Side-chain choices for a nanobody against P53 and DNA damage-regulated protein 1

A tryptophan is the landmark of this site on P53 and DNA damage-regulated protein 1 from Neoptera. It sits on a strand beside a helical face, offering a binder both a broad ring to lean on and a backbone to pair with. All structures and binding outcomes here come from computation, and none is an experimental measurement.

The target sequence, which may be one domain of the protein: MEISQKSIEYLTAVEKQAEEILTDKNEIIGLDQRRNDTRMGLRHLQKEKPKGKVWMASGPVLIKLSADKAETILKKDQVNTDAEINKIRSDLKVKVNRLRDLEYQSPVPGLTLQPMSGAEMSAINQVLGGHS

The starting nanobody, 122 residues long: EVQLVESGGGLVQPGGSLRLSCAASGFTISSYSMSWVRQAPGKGLEWIGRISSGGSTNYNPSLKSLVTISRDNSKNTLYLQMNSLRAEDTATYYCARMVFFGNYIMLFDEIWGQGTTVTVSS

Backbone model:
């Protein structure tokens, strides 16, 4: 099969869209892990109720805080992380639909992309649908 | 009253080894997760690793090959063994009791010791 410039542009667009989907999926996984970590830290502060201040480390910054203020910061991080996950999930749905549209627009006779496998679609659906 | 006292710092040649101690009083170290943290001159704090109440250890991946954390419950003392020391390991080393340990968030108790200074120099 001879590959034309239109075929190269098509395959490039498909590859770009697929890469963005994978990047978004990986970003959601990382944010979800952070969200779970924050929830467990909050539970610990609420249960143990440390008497004095605590030192909180998130990345390179270490801050001395009352337990109440640490709880407040973690609650806000939780809200922000939830919002970011939801935004990426919404954008991901659009990107998945766009990839399916590209699959139906192949300019090369006989060249069609395989649909996402059931495993790939199941993985995407878990990321998109299973968390709140 | 809760106290943590670090000791064992000093001057060491590059490639050398050193064991730091952290004597705890006012609480039983085997009931808590304990960490080592260091601060190089002019830099922020860097987490080295921890030992859980059950004795399992976790380390900063960039330091894992250089350090070993252990404890002696009968002496209520935490240890940090450091090997193959380099100039960039020059820092004040602290031990701290952990309130919480996660992948992204660590919380430490308010009370820290004064630290012990390690200088790695030719």
């Amino acid at each position: 099969m001879e590959i034309s410039q239109k075929s190269i542009e098509y395959l490039t667009a498909v590859e770009k869209q697929a890469e963005e989907i994978l990047t978004d999926k990986n970003e959601i996984i990382g944010l979800d892990q952070r969200r779970n970590d924050t929830r467990m830290g909050l539970r610990h502060l609420q249960k143990e109720k440390p008497k004095g201040k605590v030192w909180m480390a998130s990345g390179p910054v270490l801050i001395k805080l009352s337990a109440d203020k640490a709880e407040t910061i973690l609650k806000k991080d939780q809200v922000n992380t939830d919002a970011e996950i939801n935004k990426i999930r919404s954008d991901l749905k659009v990107k998945v639909n766009r990839l399916r549209d590209l699959e139906y627009q192949s300019p090369v006779p006989g060249l069609t992309l395989q649909p996402m496998s059931g495993a790939e679609m199941s993985a995407i659906n878990q990321v998109l649908g299973g968390h709140s | 009253e809760v106290q943590l006292v670090e000791s064992g710092g000093g001057l060491v040649q590059p490639g050398g080894s050193l064991r730091l101690s952290c004597a705890a009083s006012g609480f039983t170290i085997s009931s808590y997760s304990m960490s080592w943290v260091r601060q190089a001159p002019g830099k922020g704090l860097e987490w080295i690793g921890r030992i859980s109440s059950g004795g399992s250890t976790n380390y900063n991946p960039s330091l894992k090959s250089l350090v070993t954390i252990s404890r002696d419950n009968s002496k209520n003392t935490l240890y940090l063994q450091m090997n193959s020391l380099r100039a960039e390991d020059t820092a004040t080393y602290y031990c701290a009791r952990m309130v919480f340990f996660g992948n992204y968030i660590m919380l430490f108790d308010e009370i820290w010791g004064q630290g012990t200074t390690v200088t790695v120099s030719s």

The nanobody works mainly through CDR3. Its residues 99 to 105 lie along the target helix running through Q33, D37 and H44, while its M106 and F108 form backbone hydrogen bonds with target A57 and with that tryptophan, W55. Binder framework residues L45 and W112 cover target L62. Each round compares a variant with the incumbent, meaning the best design so far.

Round 1. L107N scores far below the starting design. Binder L107 rests against target L45 and M56, where helix meets strand, and the asparagine variant has no reliable pose. The likely cost is putting a polar amide into a greasy spot that suits leucine.

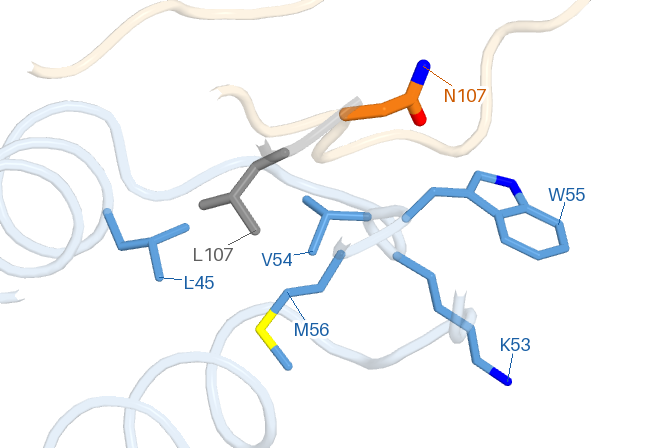
L107N laid onto the earlier pose, with the old side chain in gray, the new one in orange and target residues, including L45 and M56, in blue. These views use one predicted model apiece and draw its polar contacts as dashes; only those that persist from model to model count as bonds in the text.

Round 2. F100L comes in below the incumbent. The binder's phenyl ring lies across target D37, M40, G41 and H44, and the leucine variant cannot be placed with confidence. Glycine leaves a shallow hollow on a helix, which a flat ring probably fills better than a smaller, branched side chain.

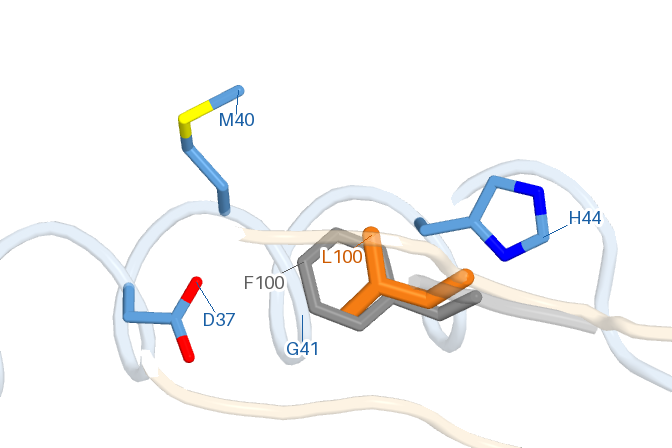
F100L overlaid on the earlier pose, beside target D37, M40, G41 and H44.

Round 3. With E110Y, the design scores below the incumbent. Binder E110 forms a salt bridge with target K64, touches K53 and hydrogen-bonds to its backbone. Where the tyrosine would sit is uncertain, but giving up a negative charge between lysines is a plausible reason for the drop.

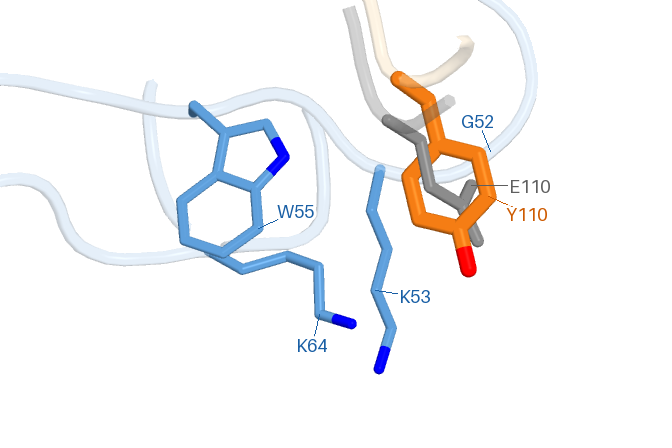
E110Y with target G52, K53, W55 and K64.

Round 4. I105P also scores below the incumbent. Binder I105 nestles against target T38 and L74, both on helices. There is no dependable model of the variant, though proline has less reach, restricts the loop and removes a backbone NH, any of which could matter.

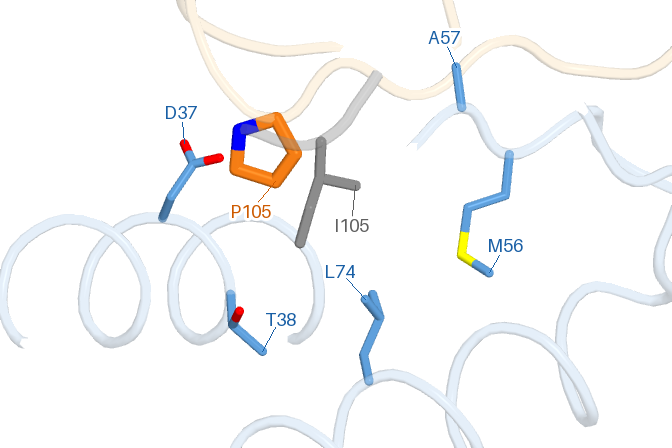
I105P placed on the earlier pose, near target D37, T38, A57 and L74.

Round 5. G102D lands below the incumbent. Binder G102 only grazes target D37, so there is little direct contact to lose, and the variant's pose is unresolved. An aspartate might be repelled by D37, or the loop may need glycine's flexibility to turn here.

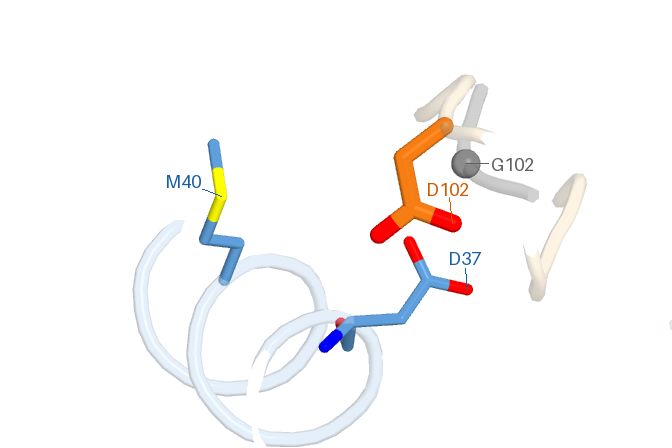
G102D superimposed on the earlier pose, with target D37 and M40.

Round 6. F108M scores above the incumbent and is carried forward. Binder F108 pairs its backbone with target W55 and presses against W55 and L62. Methionine keeps the backbone bond and the L62 contact, but in this model loses the packing against W55. The contacts do not explain the gain, although a flexible nonpolar chain may be easier to accommodate than a rigid ring.

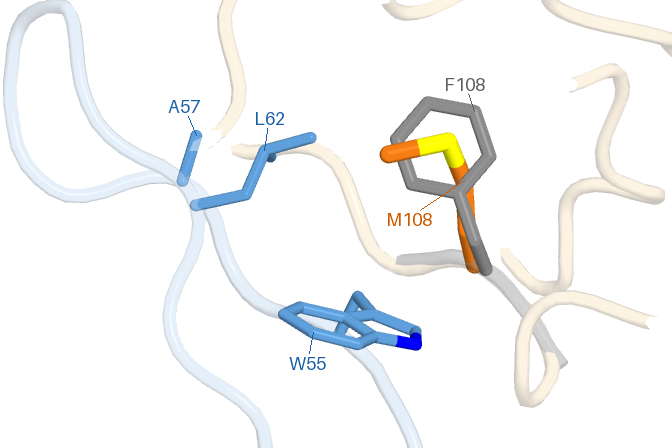
F108M with target W55, A57 and L62.

Round 7. M108N+E110D falls far below the new incumbent. Before the change, binder M108 engages target W55 and L62, and binder E110 lies against K53 and K64, forming a salt bridge with the latter. Afterward, no trustworthy pose emerges. Asparagine may be too polar for L62, and aspartate keeps the charge on a shorter arm, but this round cannot separate their effects.

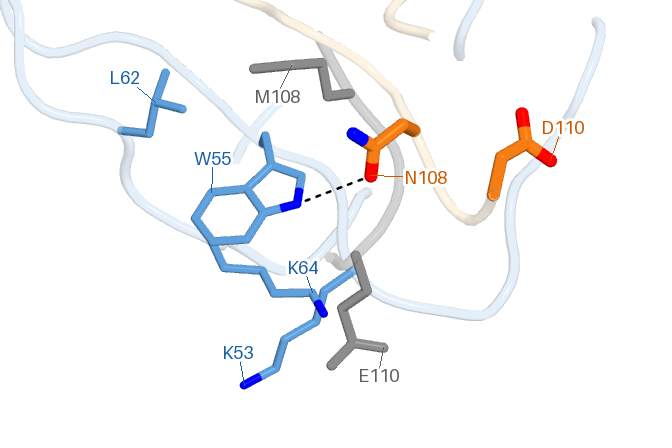
M108N+E110D with target K53, W55, L62 and K64.

Round 8. V99Q+E110W scores far below the incumbent. Binder V99 lightly brushes target H44, L45 and V54, a largely nonpolar corner that glutamine may suit poorly. Tryptophan at 110 adds bulk and removes the partner for target K64, as tyrosine does in round 3. With the pose uncertain, either mutation or both could be responsible.

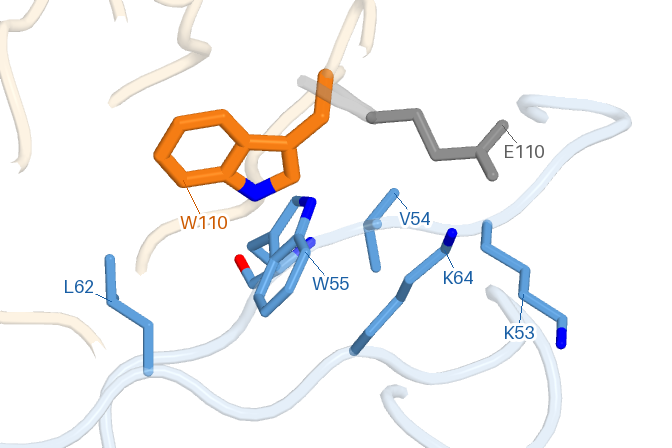
E110W laid onto the earlier pose, among target K53, V54, W55, L62 and K64.

Round 9. The pair F100Q+M108I ends up far below the incumbent. It removes the binder ring covering target M40, G41 and H44, and puts a side chain branched close to the backbone next to target W55 and L62. The new contacts cannot be read reliably. Round 2 makes the lost ring a reasonable suspect, without clearing the isoleucine.

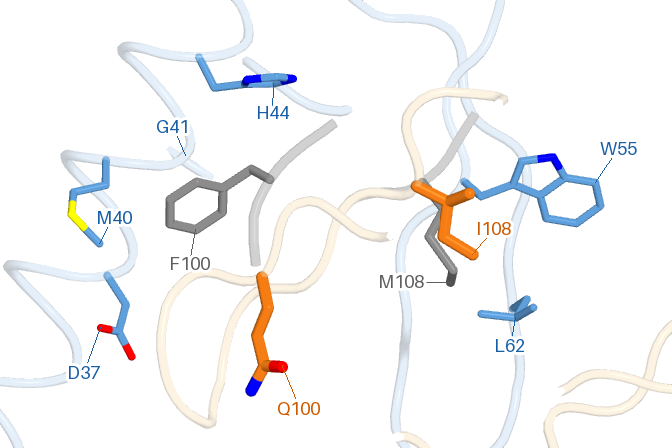
F100Q+M108I with target D37, M40, G41, H44, W55 and L62.

Round 10. I105T scores far below the incumbent. Threonine keeps the branching of binder I105 but is shorter and carries a hydroxyl, and the variant finds no convincing pose. Taken with the proline result, this suggests that the patch at target T38 and L74 wants isoleucine's nonpolar reach.

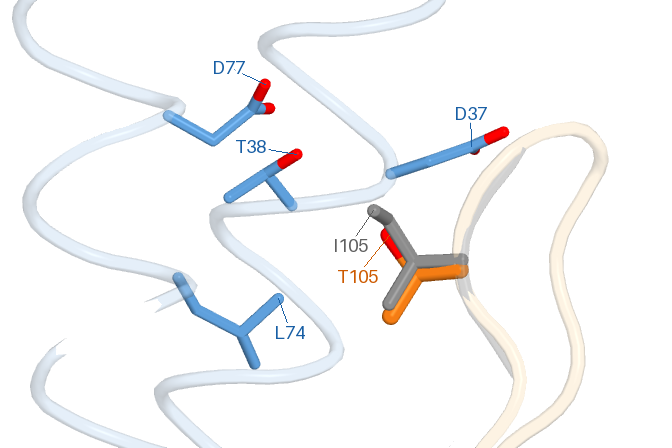
I105T with target D37, T38, L74 and D77.

Round 11. N103R+E110D scores above the incumbent, so both mutations join F108M. Binder R103 retains the backbone hydrogen bond to target D37 and adds a hydrogen bond to Q33, plausibly through its longer reach. Binder D110 keeps the K53 contact and the K64 salt bridge, stops packing against K64, and gains a hydrogen bond to W55. Binder L107 also picks up target G41. Neither mutation can take the credit alone, but aspartate is evidently acceptable in this setting, which points suspicion in round 7 toward M108N.

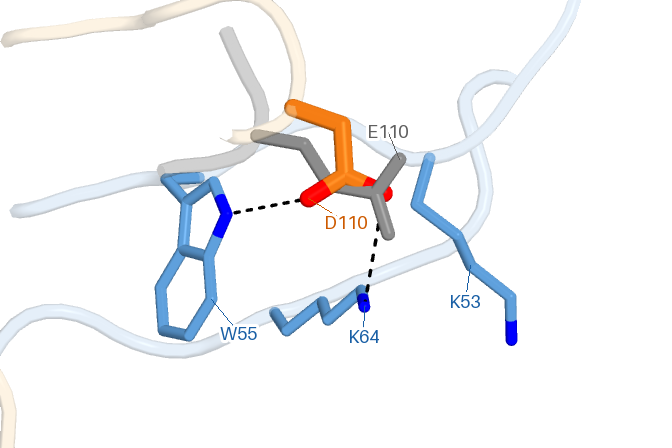
E110D with target K53, W55 and K64.

Round 12. I105H+M108L drops far below the incumbent. At this stage binder I105 touches target D37, T38 and L74 and has a backbone hydrogen bond to D37, while binder M108 pairs with W55 and leans on W55 and L62. The variant's placement is unreliable. A polar ring at 105 would fit the pattern of poor substitutes there, though leucine at 108 may contribute.

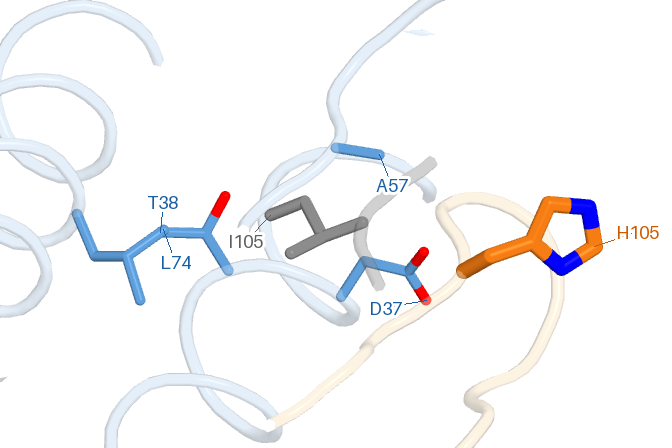
I105H overlaid on the earlier pose, with target D37, T38, A57 and L74.

Round 13. V99I+Y104F comes out above the incumbent and replaces it. Where binder V99 rests against target H44, the longer isoleucine also reaches L45, E48 and V54, apparently filling the corner between helix and strand. Binder F104 gives up tyrosine's hydrogen bond to target Q33, but still lies over Q33, R34 and D37 and keeps its backbone bond to D37. The extra packing at 99 is an attractive explanation, although neither mutation is tested alone.

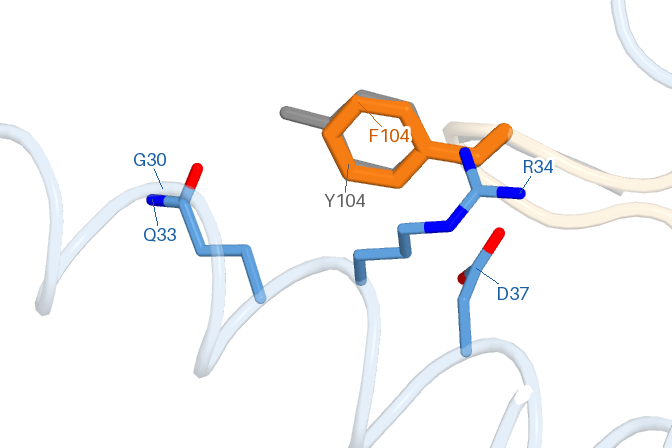
Y104F with target G30, Q33, R34 and D37.

Round 14. R103I+L107N scores far below the incumbent. Isoleucine cannot make a side-chain hydrogen bond to target Q33, the partner of binder R103, and asparagine replaces the leucine now seated against target G41 and M56. No credible pose results. L107N is very costly alone in round 1, so this says little about R103I.

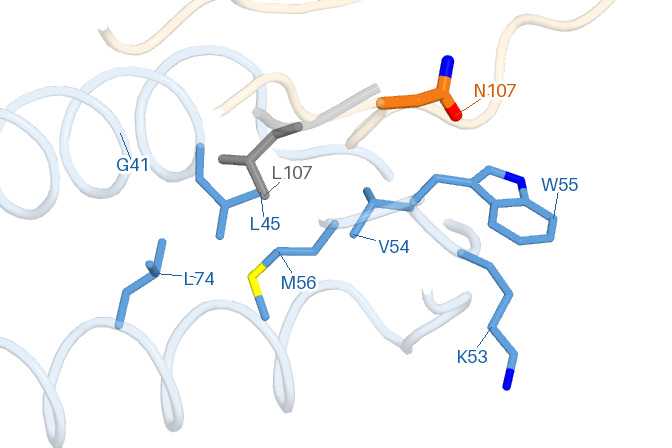
L107N set onto the earlier pose, near target G41, L45, M56 and L74.

Round 15. L107F puts the design far below the incumbent. The phenylalanine keeps leucine's contacts with target G41 and M56 and extends to L74, and binder W112 gains contact with target W55. Meanwhile, binder I105 loses its hold on L74. The larger ring may be crowding out its neighbor, a reminder that new contacts need not mean a better fit.

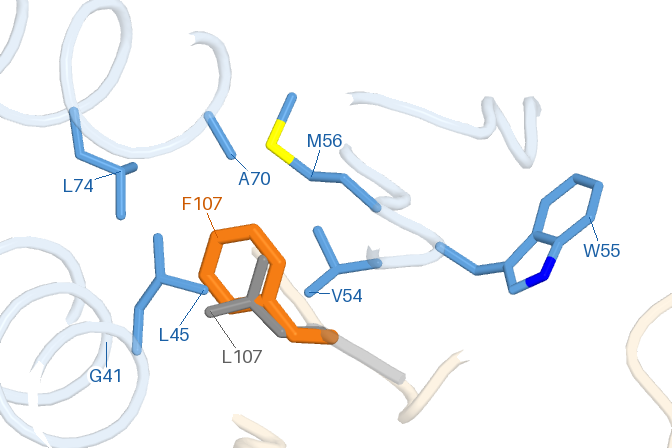
L107F with target G41, L45, M56, A70 and L74.

Round 16. R103K+D109M scores far below the incumbent. Lysine keeps the charge of binder R103 but may not reproduce its hydrogen bond to target Q33. Binder D109 only skims target P50, K53 and W55, though it could help shape the loop or complement the nearby lysine. Without a dependable pose, these contacts leave the size of the loss unexplained.

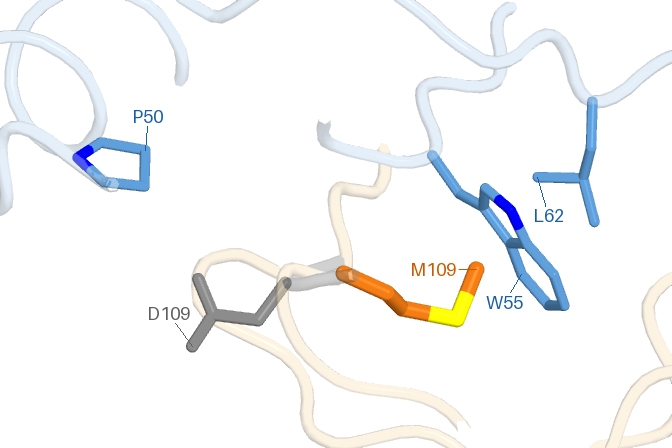
D109M with target P50, W55 and L62.

The best design in the series is the round 13 variant, carrying V99I+N103R+Y104F+F108M+E110D. It scores far above the start, and its interface is predicted with moderate confidence.

Its sequence: EVQLVESGGGLVQPGGSLRLSCAASGFTISSYSMSWVRQAPGKGLEWIGRISSGGSTNYNPSLKSLVTISRDNSKNTLYLQMNSLRAEDTATYYCARMIFFGRFIMLMDDIWGQGTTVTVSS

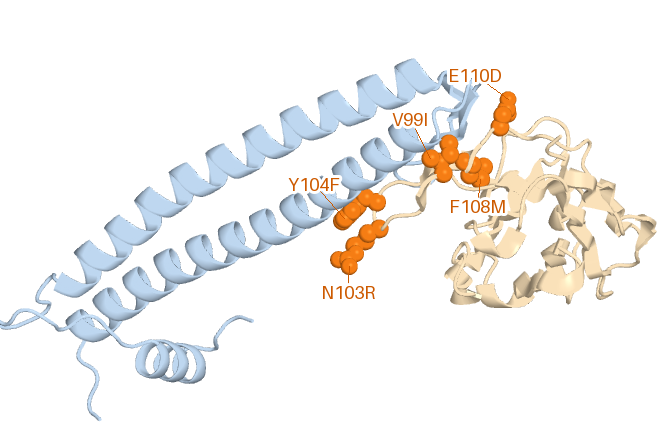
The whole final complex, with the target in pale blue, the binder in pale orange and the side chains that differ from the start as orange spheres.

The predictions favor a CDR3 that pairs with the target's strand while laying nonpolar side chains against the adjacent helix. In the final model, the backbones of binder M106, M108 and D110 bond to target A57, W55 and K53, and binder framework L45 covers target W55 and L62. Methionine is preferred to phenylalanine at 108, and position 110 does best with an acid facing target K64.

Along the helix, the predictions favor phenylalanine at binder 100 over target G41, isoleucine at 105 against T38 and L74, and leucine at 107 against M56, each supported by single mutations. Isoleucine at 99, arginine at 103 and phenylalanine at 104 also belong to the best design, but their support comes from paired changes, as does the choice of aspartate over glutamate at 110.

The binder changes to avoid, on these predictions, are a smaller nonaromatic residue at 100, an acid in place of G102, proline or a polar residue at 105, and an aromatic ring in place of the acid at 110. Position 107 appears to need both the chemistry and the size of leucine, since polar asparagine and bulkier phenylalanine each score far below it.